# Nanobody interface review: a cyanobacterial acyl carrier protein

Target, acyl carrier protein from Cyanophyceae: MVMDALKDILVDLGIPEQEITETALLRKDLQLDSTETVDISLGLKRRFGVNVKLESRKDMTLKDVCEMVNSAIAATATAT

Starting nanobody (VHH): QVQLQESGGGLVQPGSSLRLSCAASGFTLDDLPDHWVRQAPGKGPEWVSIISGDGIFTNYATSVKGRFSISRDNPSKTLYLQMNSLRPEDSAVYYCARVYDDEDDDDDLGSLVSYRGQGTQVTVSS

The two are predicted to dock like this:
Amino acid sequence: MVMDALKDILVDLGIPEQEITETALLRKDLQLDSTETVDISLGLKRRFGVNVKLESRKDMTLKDVCEMVNSAIAATATAT
Amino acid sequence: QVQLQESGGGLVQPGSSLRLSCAASGFTLDDLPDHWVRQAPGKGPEWVSIISGDGIFTNYATSVKGRFSISRDNPSKTLYLQMNSLRPEDSAVYYCARVYDDEDDDDDLGSLVSYRGQGTQVTVSS
């Protein structure tokens, strides 16, 4: 499950597990900076083989990230 | 060159089980994730399942969740798809696909490329 991998990545970055919920916002709630969002993207690439860009003008929830990753998994696997 | 070879398809009745296999050569399975993709006649390709390179993280399309199980055996370089409770709408050519990181000079996350084999036909019909 993508959320389980996100939890592992965020815990490795030092985010307390109790703050890691589907509704948590990357910038506002988890206070992640651009370096940390790149690290999350690299962790997702290693685990799921996807390129997702988390540095956007709009803040995102962890649920939004999971949806983006699921879409990217399908797109990457079916691109020919 | 990467070579993927799917096998295990066939003609079965609804409610049956099948186990698909995918043999990979030229790469270790523990580097990158593997997928199953299927394509029915007259439809675009449909992603079915993913397994991470270390085998820990899996995910499934909602249409197959609870019925299909992906696994891999790194020593034999083999990817599997266990398909239970098969339905006529599962009829398709099934492909394994391996994601490869084409790390050129792009300074983003790199470029991702997938390889797939020739496929194995699964037909579920009464």

All structures and outcomes here come from prediction, not measurement. Numbering is sequential along each chain rather than by an antibody scheme.

The site was mostly helical. The binder's CDR1 and CDR2 gathered around target F48, with CDR2 reaching the target's N-terminus. CDR3 lay along target K45 and the G49–N51 loop, while framework residues V37, P45 and W47 covered the target's C-terminal helix between I73 and T78.

## The loops around target K45–N51

With P33V in CDR1, predicted binding improved. Valine lay against target F48 and G49 as proline had, but the binder shifted. Its L32 reached target K45, its D54 formed a salt bridge with R46, and its W47 hydrogen-bonded to N70, while some packing on target A74 and A77 was lost. The gain may have come from this repositioning, and V33 was carried forward.

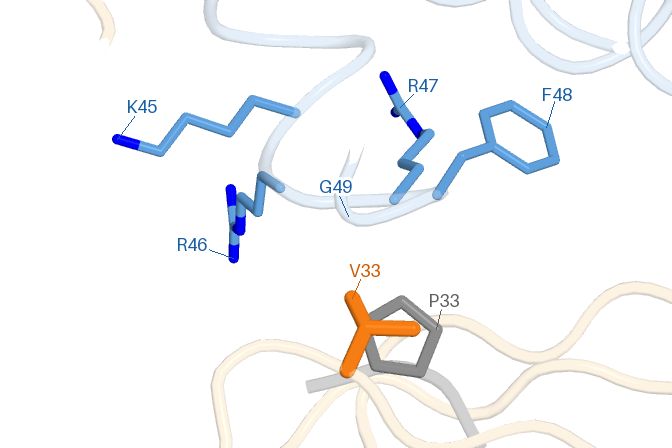
P33V beside target K45–G49, with the old side chain in gray, the new one in orange and target residues in blue. Dashes in these pictures mark polar contacts in a single prediction; the text counts only contacts that most of the models share.

The design containing F57S and N59D in CDR2 was predicted to bind far more loosely than the best design so far. Binder F57 had rested on target R46 and R47, and N59 on F48; afterwards no reliable pose emerged. Losing the ring or putting a charge beside target F48 could each be responsible. Neither edit was kept.

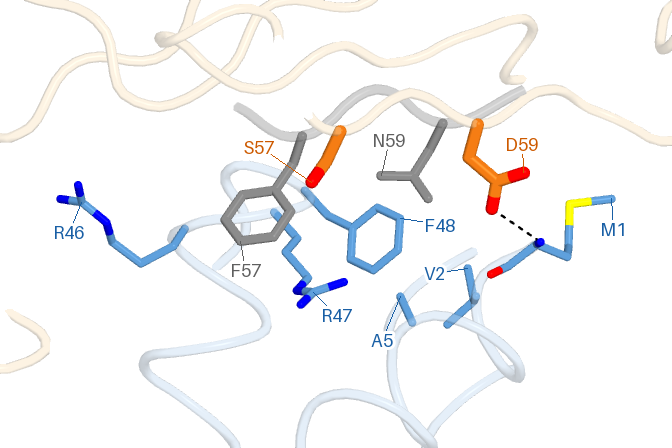
F57S and N59D near target M1, V2, A5 and R46–F48.

The E103Y variant was about level with the best design so far in modelled binding. Neither glutamate nor tyrosine at this CDR3 position touched the target consistently, which probably explains the indifference. E103 stayed.

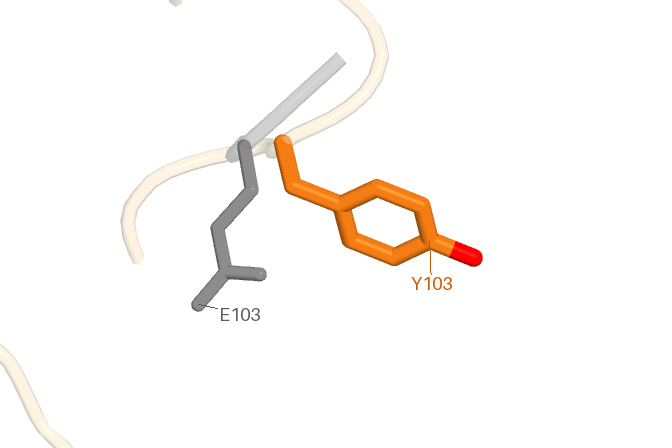
E103Y, with no target residue near enough to draw.

The L112S variant was expected to lose much of its affinity and was dropped. This CDR3 leucine had packed against target V50 and N51, and with serine the binder could not be placed confidently. A small polar side chain presumably could not replace leucine's hydrophobic cover of that loop.

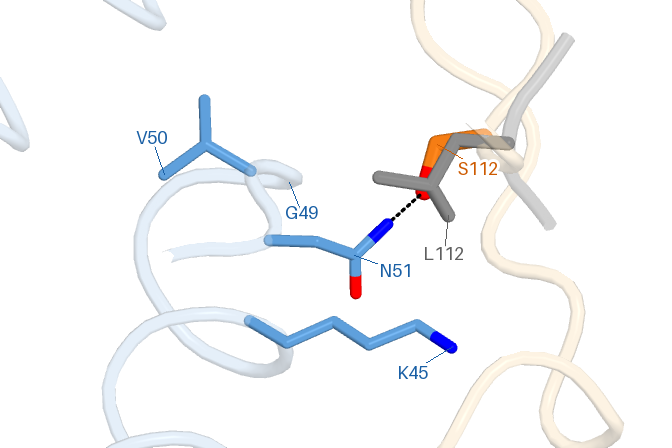
L112S beside target K45 and G49–N51.

Together, L32Q in CDR1 and D108I in CDR3 were predicted to leave the binder less able to bind. L32 had leaned on target K45, whereas D108 only grazed V38, L42 and K45. The new pose was uncertain, so the contacts could not show which edit mattered. Both were discarded.

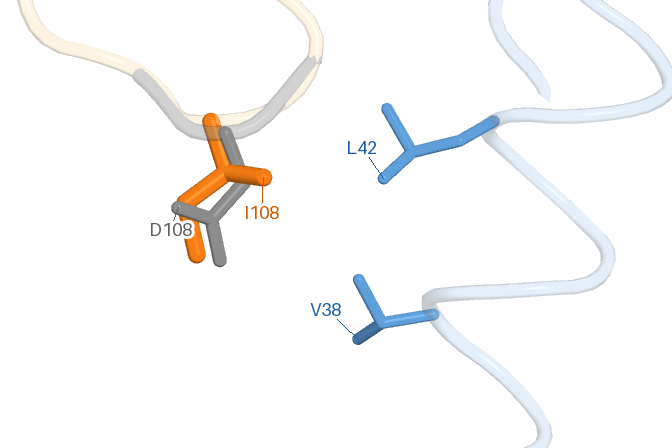
D108I near target V38 and L42.

## CDR3, target K45 and the C-terminal helix

With D101I and S114L, computed binding strengthened. Binder position 101 exchanged a salt bridge to target K45 for packing on the same lysine, and L114 settled on target A77, where serine had only brushed T76 and A79. The binder shifted again: H35 and W47 regained their packing on the C-terminal helix, while L32, V33 and W47 let go of target K45, G49 and N70, respectively. Added hydrophobic contact plausibly helped, though neither edit can be credited alone. Both were carried forward.

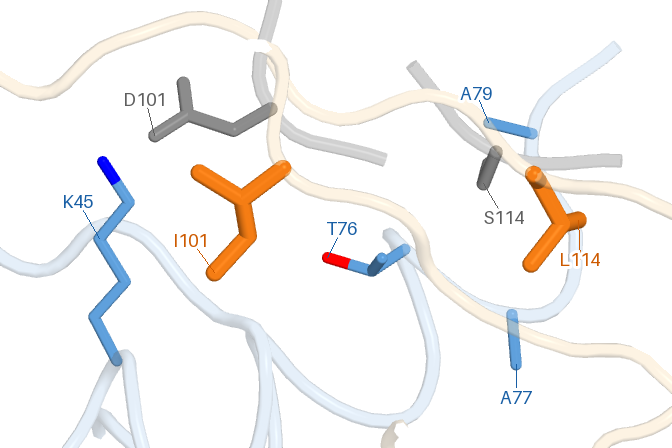
D101I and S114L with target K45, T76, A77 and A79.

The design containing L114H bound far more loosely in the prediction. Leucine had covered target A77, and histidine gave no dependable pose. A polar ring seems a poor partner for alanine's methyl group, and its shape may matter too, since the smaller serine had been tolerated. L114 stayed.

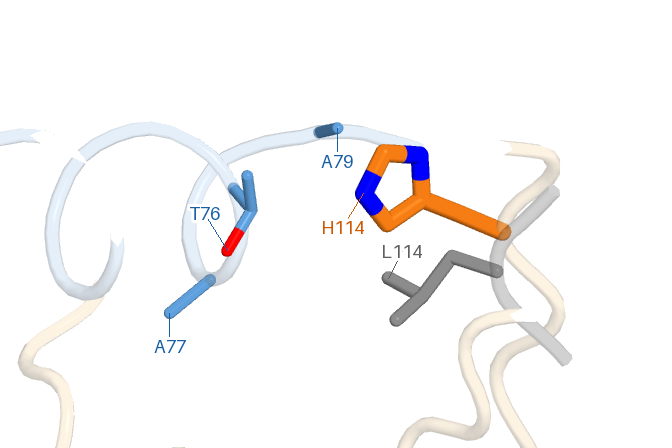
L114H beside target T76, A77 and A79.

## CDR2 and the N-terminal helix

The variant with F57L and V99N was a much weaker predicted binder than the best design so far. Binder F57 now spanned target D4, A5, D8, R47 and F48, while V99 in CDR3 only skimmed G49 and T76. The edited binder had no clear placement and was set aside. Leucine may not bridge the two helices as the ring did, but V99N could also have contributed.

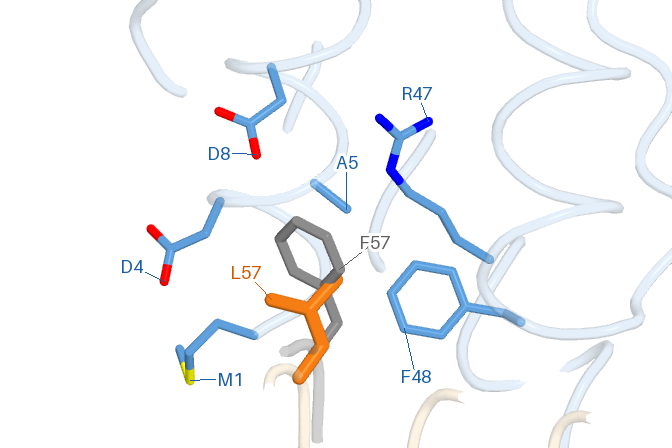
F57L among target D4, A5, D8, R47 and F48.

The variant with I56R and E103Y was expected to gain affinity. Binder I56 had made no lasting contact, but arginine formed a salt bridge with target D8. The backbone of binder G110 also gained a hydrogen bond to target K45. Position 103 still made no regular contact, and E103Y alone had been neutral earlier, so the new charge pair was the likelier cause. Both edits were carried forward.

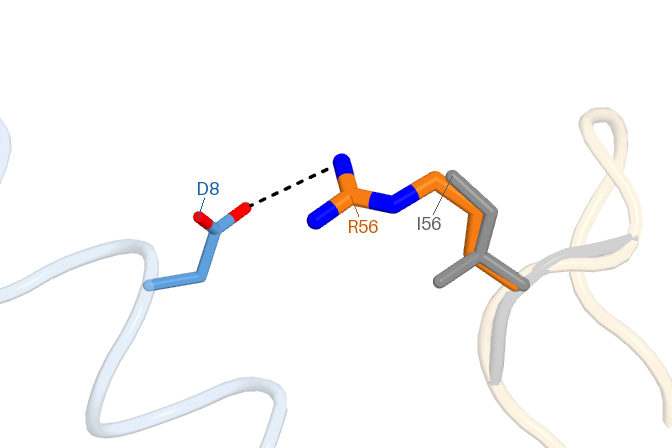
I56R beside target D8.

Combining R56I with I101Y was predicted to leave the binder far less able to bind. The arginine that paired with target D8 was gone, I101 had lacked a steady contact in the best design so far, and no trustworthy pose remained. Earlier designs had docked with I56, which suggests that the bulky tyrosine added to the harm. Neither edit was kept.

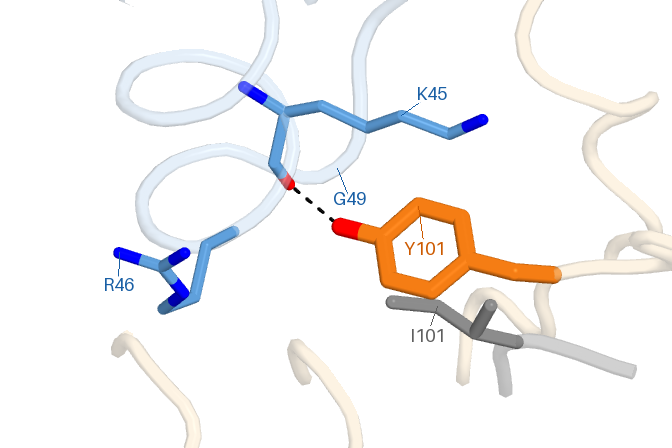
I101Y near target K45, R46 and G49.

With F57Y and V99T, modelled binding weakened. Tyrosine retained phenylalanine's packing partners and added a hydrogen bond to target D8, while threonine, like valine, hardly reached target G49 and T76. These contacts did not explain the loss, although taking hydroxyl groups out of water can carry a cost. The pair was dropped.

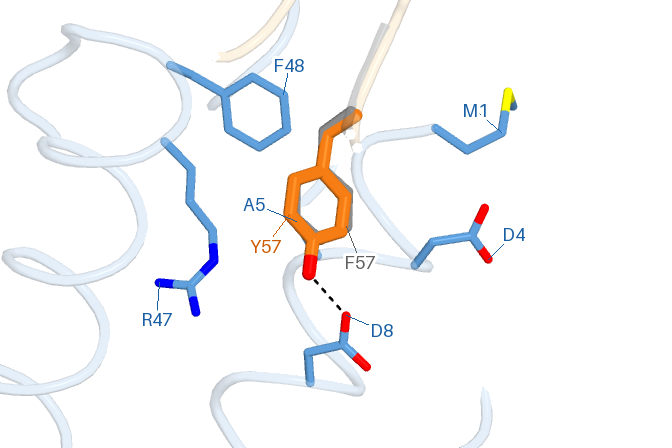
F57Y among target D4, A5, D8, R47 and F48.

The design containing R56Q and F57H was computed to bind more loosely and was not kept. Glutamine lost the salt bridge to target D8, and histidine held on to target A5, R47 and F48 but not D4 or D8. Both edits thus reduced contact with the acidic side of the N-terminal helix, a plausible reason for the decline.

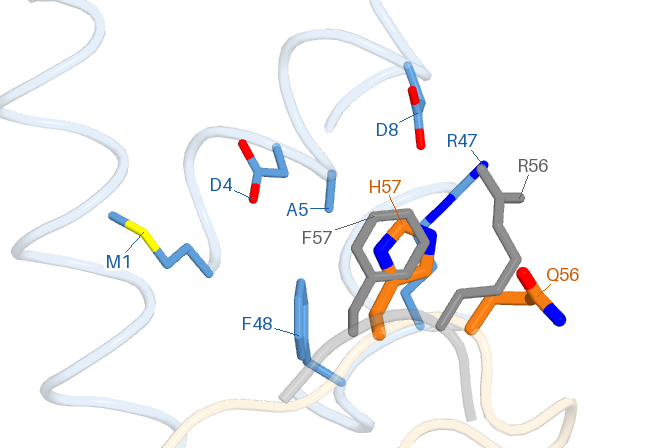
R56Q and F57H with target D4, A5, D8, R47 and F48.

## Packing around target F48, V50 and A77

The variant with L112V and L114S was a far weaker predicted binder than the best design so far. L112 had sat against target K45, G49 and V50, but the shorter valine only grazed the first two. Serine at 114 gave up target A77 for a faint touch on T80. New packing by binder I101 on target R46 and G49 apparently could not compensate, and both leucines stayed.

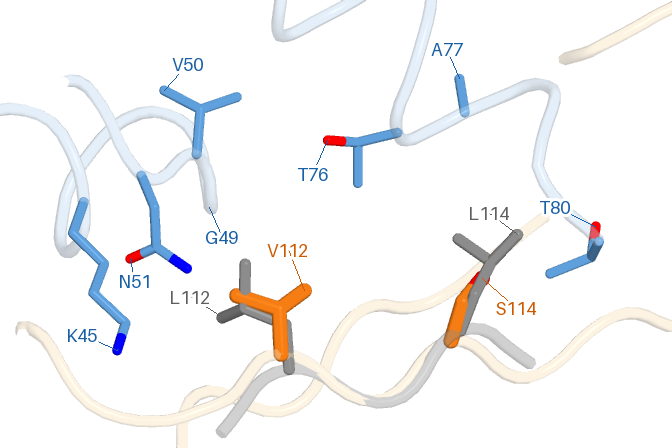
L112V and L114S with target K45, G49–N51, A77 and T80.

The variant with V33A and F57N was expected to lose a great deal of affinity and was discarded. Both original residues had touched target F48, with F57 also covering R47 and the N-terminal helix; their replacements yielded no convincing pose. Removing nonpolar surface around F48 was a likely cause, though the edits' shares were unknown.

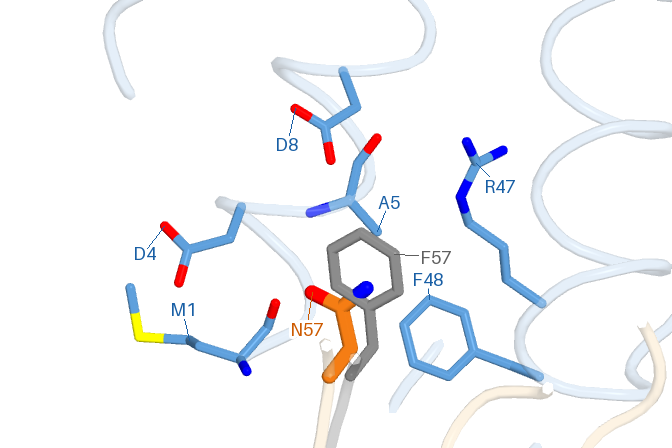
F57N among target D4, A5, D8, R47 and F48.

G110Y with L112N was predicted to leave the binder much less able to bind. Position 110 lost its backbone hydrogen bond to target K45, and N112 replaced leucine's packing with a hydrogen bond to the backbone of target G49. Binder I101, Y103 and R116 picked up contacts with target G49, R46 and A77, respectively, but these seemed not to offset the losses. Neither edit was retained.

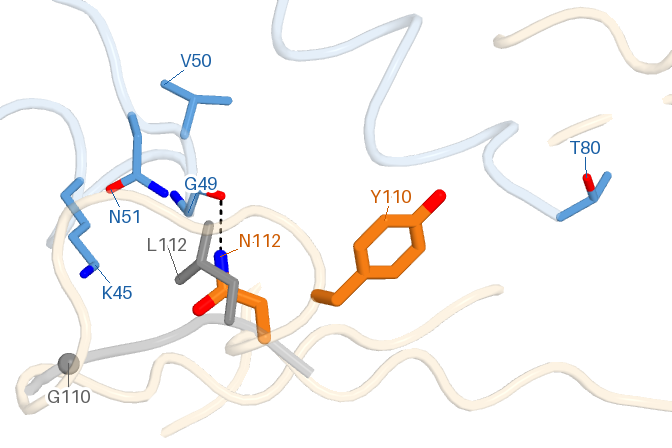
G110Y and L112N near target K45, G49–N51 and T80.

With H35L in CDR1, computed binding fell sharply. Histidine had rested on target A77, and leucine left the pose unresolved. The contacts did not reveal why, but the flat ring or its polarity may have mattered more than added hydrophobicity. H35 stayed.

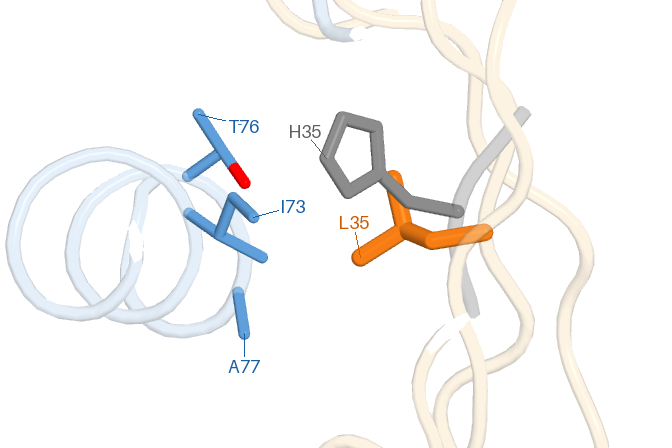
H35L beside target I73, T76 and A77.

## CDR3 beside target K45 and R46

The design containing Y103W and G110S was predicted to bind more tightly. Where tyrosine had made no consistent contact, tryptophan lay against target K45 and R46. Position 110 lost its backbone hydrogen bond to K45 and only brushed target N51. The broad indole plausibly suited the long lysine and arginine side chains, although neither edit was tested alone. Both were kept.

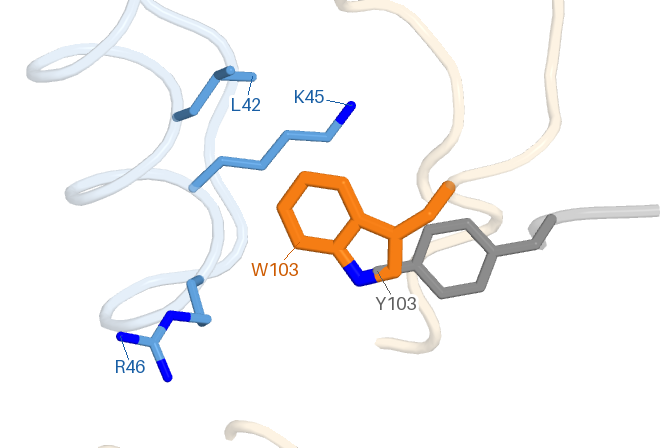
Y103W near target L42, K45 and R46, with the old binder laid onto the new pose.

## The whole interface

That design was the best overall, with far better predicted binding than the start. It carried P33V, I56R, D101I, E103W, G110S and S114L.

Final sequence: QVQLQESGGGLVQPGSSLRLSCAASGFTLDDLVDHWVRQAPGKGPEWVSIISGDGRFTNYATSVKGRFSISRDNPSKTLYLQMNSLRPEDSAVYYCARVYIDWDDDDDLSSLVLYRGQGTQVTVSS

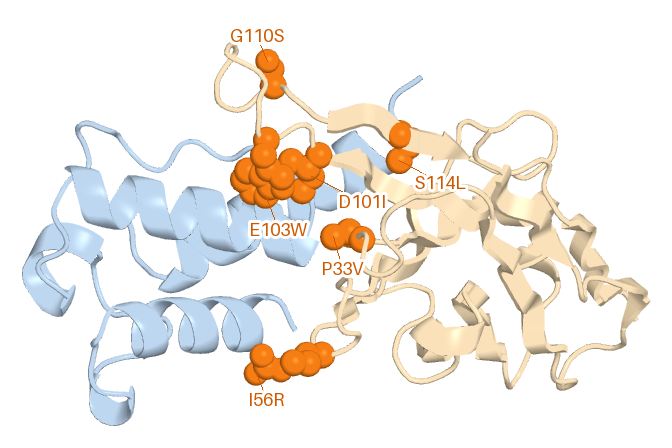
The final complex, with the target in pale blue, the binder in pale orange and side chains that differ from the start as orange spheres.

The predictions favored a largely hydrophobic binding face. The clearest evidence, from single edits, supported binder V33 on target F48, L112 on the G49–V50 loop, and both H35 and L114 on A77. Binder V37, P45, W47 and I50 also covered the C-terminal helix but were never varied. Paired edits pointed to phenylalanine at 57 between the helices, a positively charged arginine at 56 facing target D8, isoleucine at 101 on target K45, and tryptophan at 103 across target K45 and R46.

The predictions argued against shorter or polar side chains at binder 112, histidine at 114, leucine at 35 and possibly tyrosine at 101. Every design that replaced F57 fared worse, always alongside another edit, and only those with an aromatic replacement kept a clear pose. On this surface, the predictions favored preserving well-fitted nonpolar side chains over exchanging them for an extra hydrogen bond.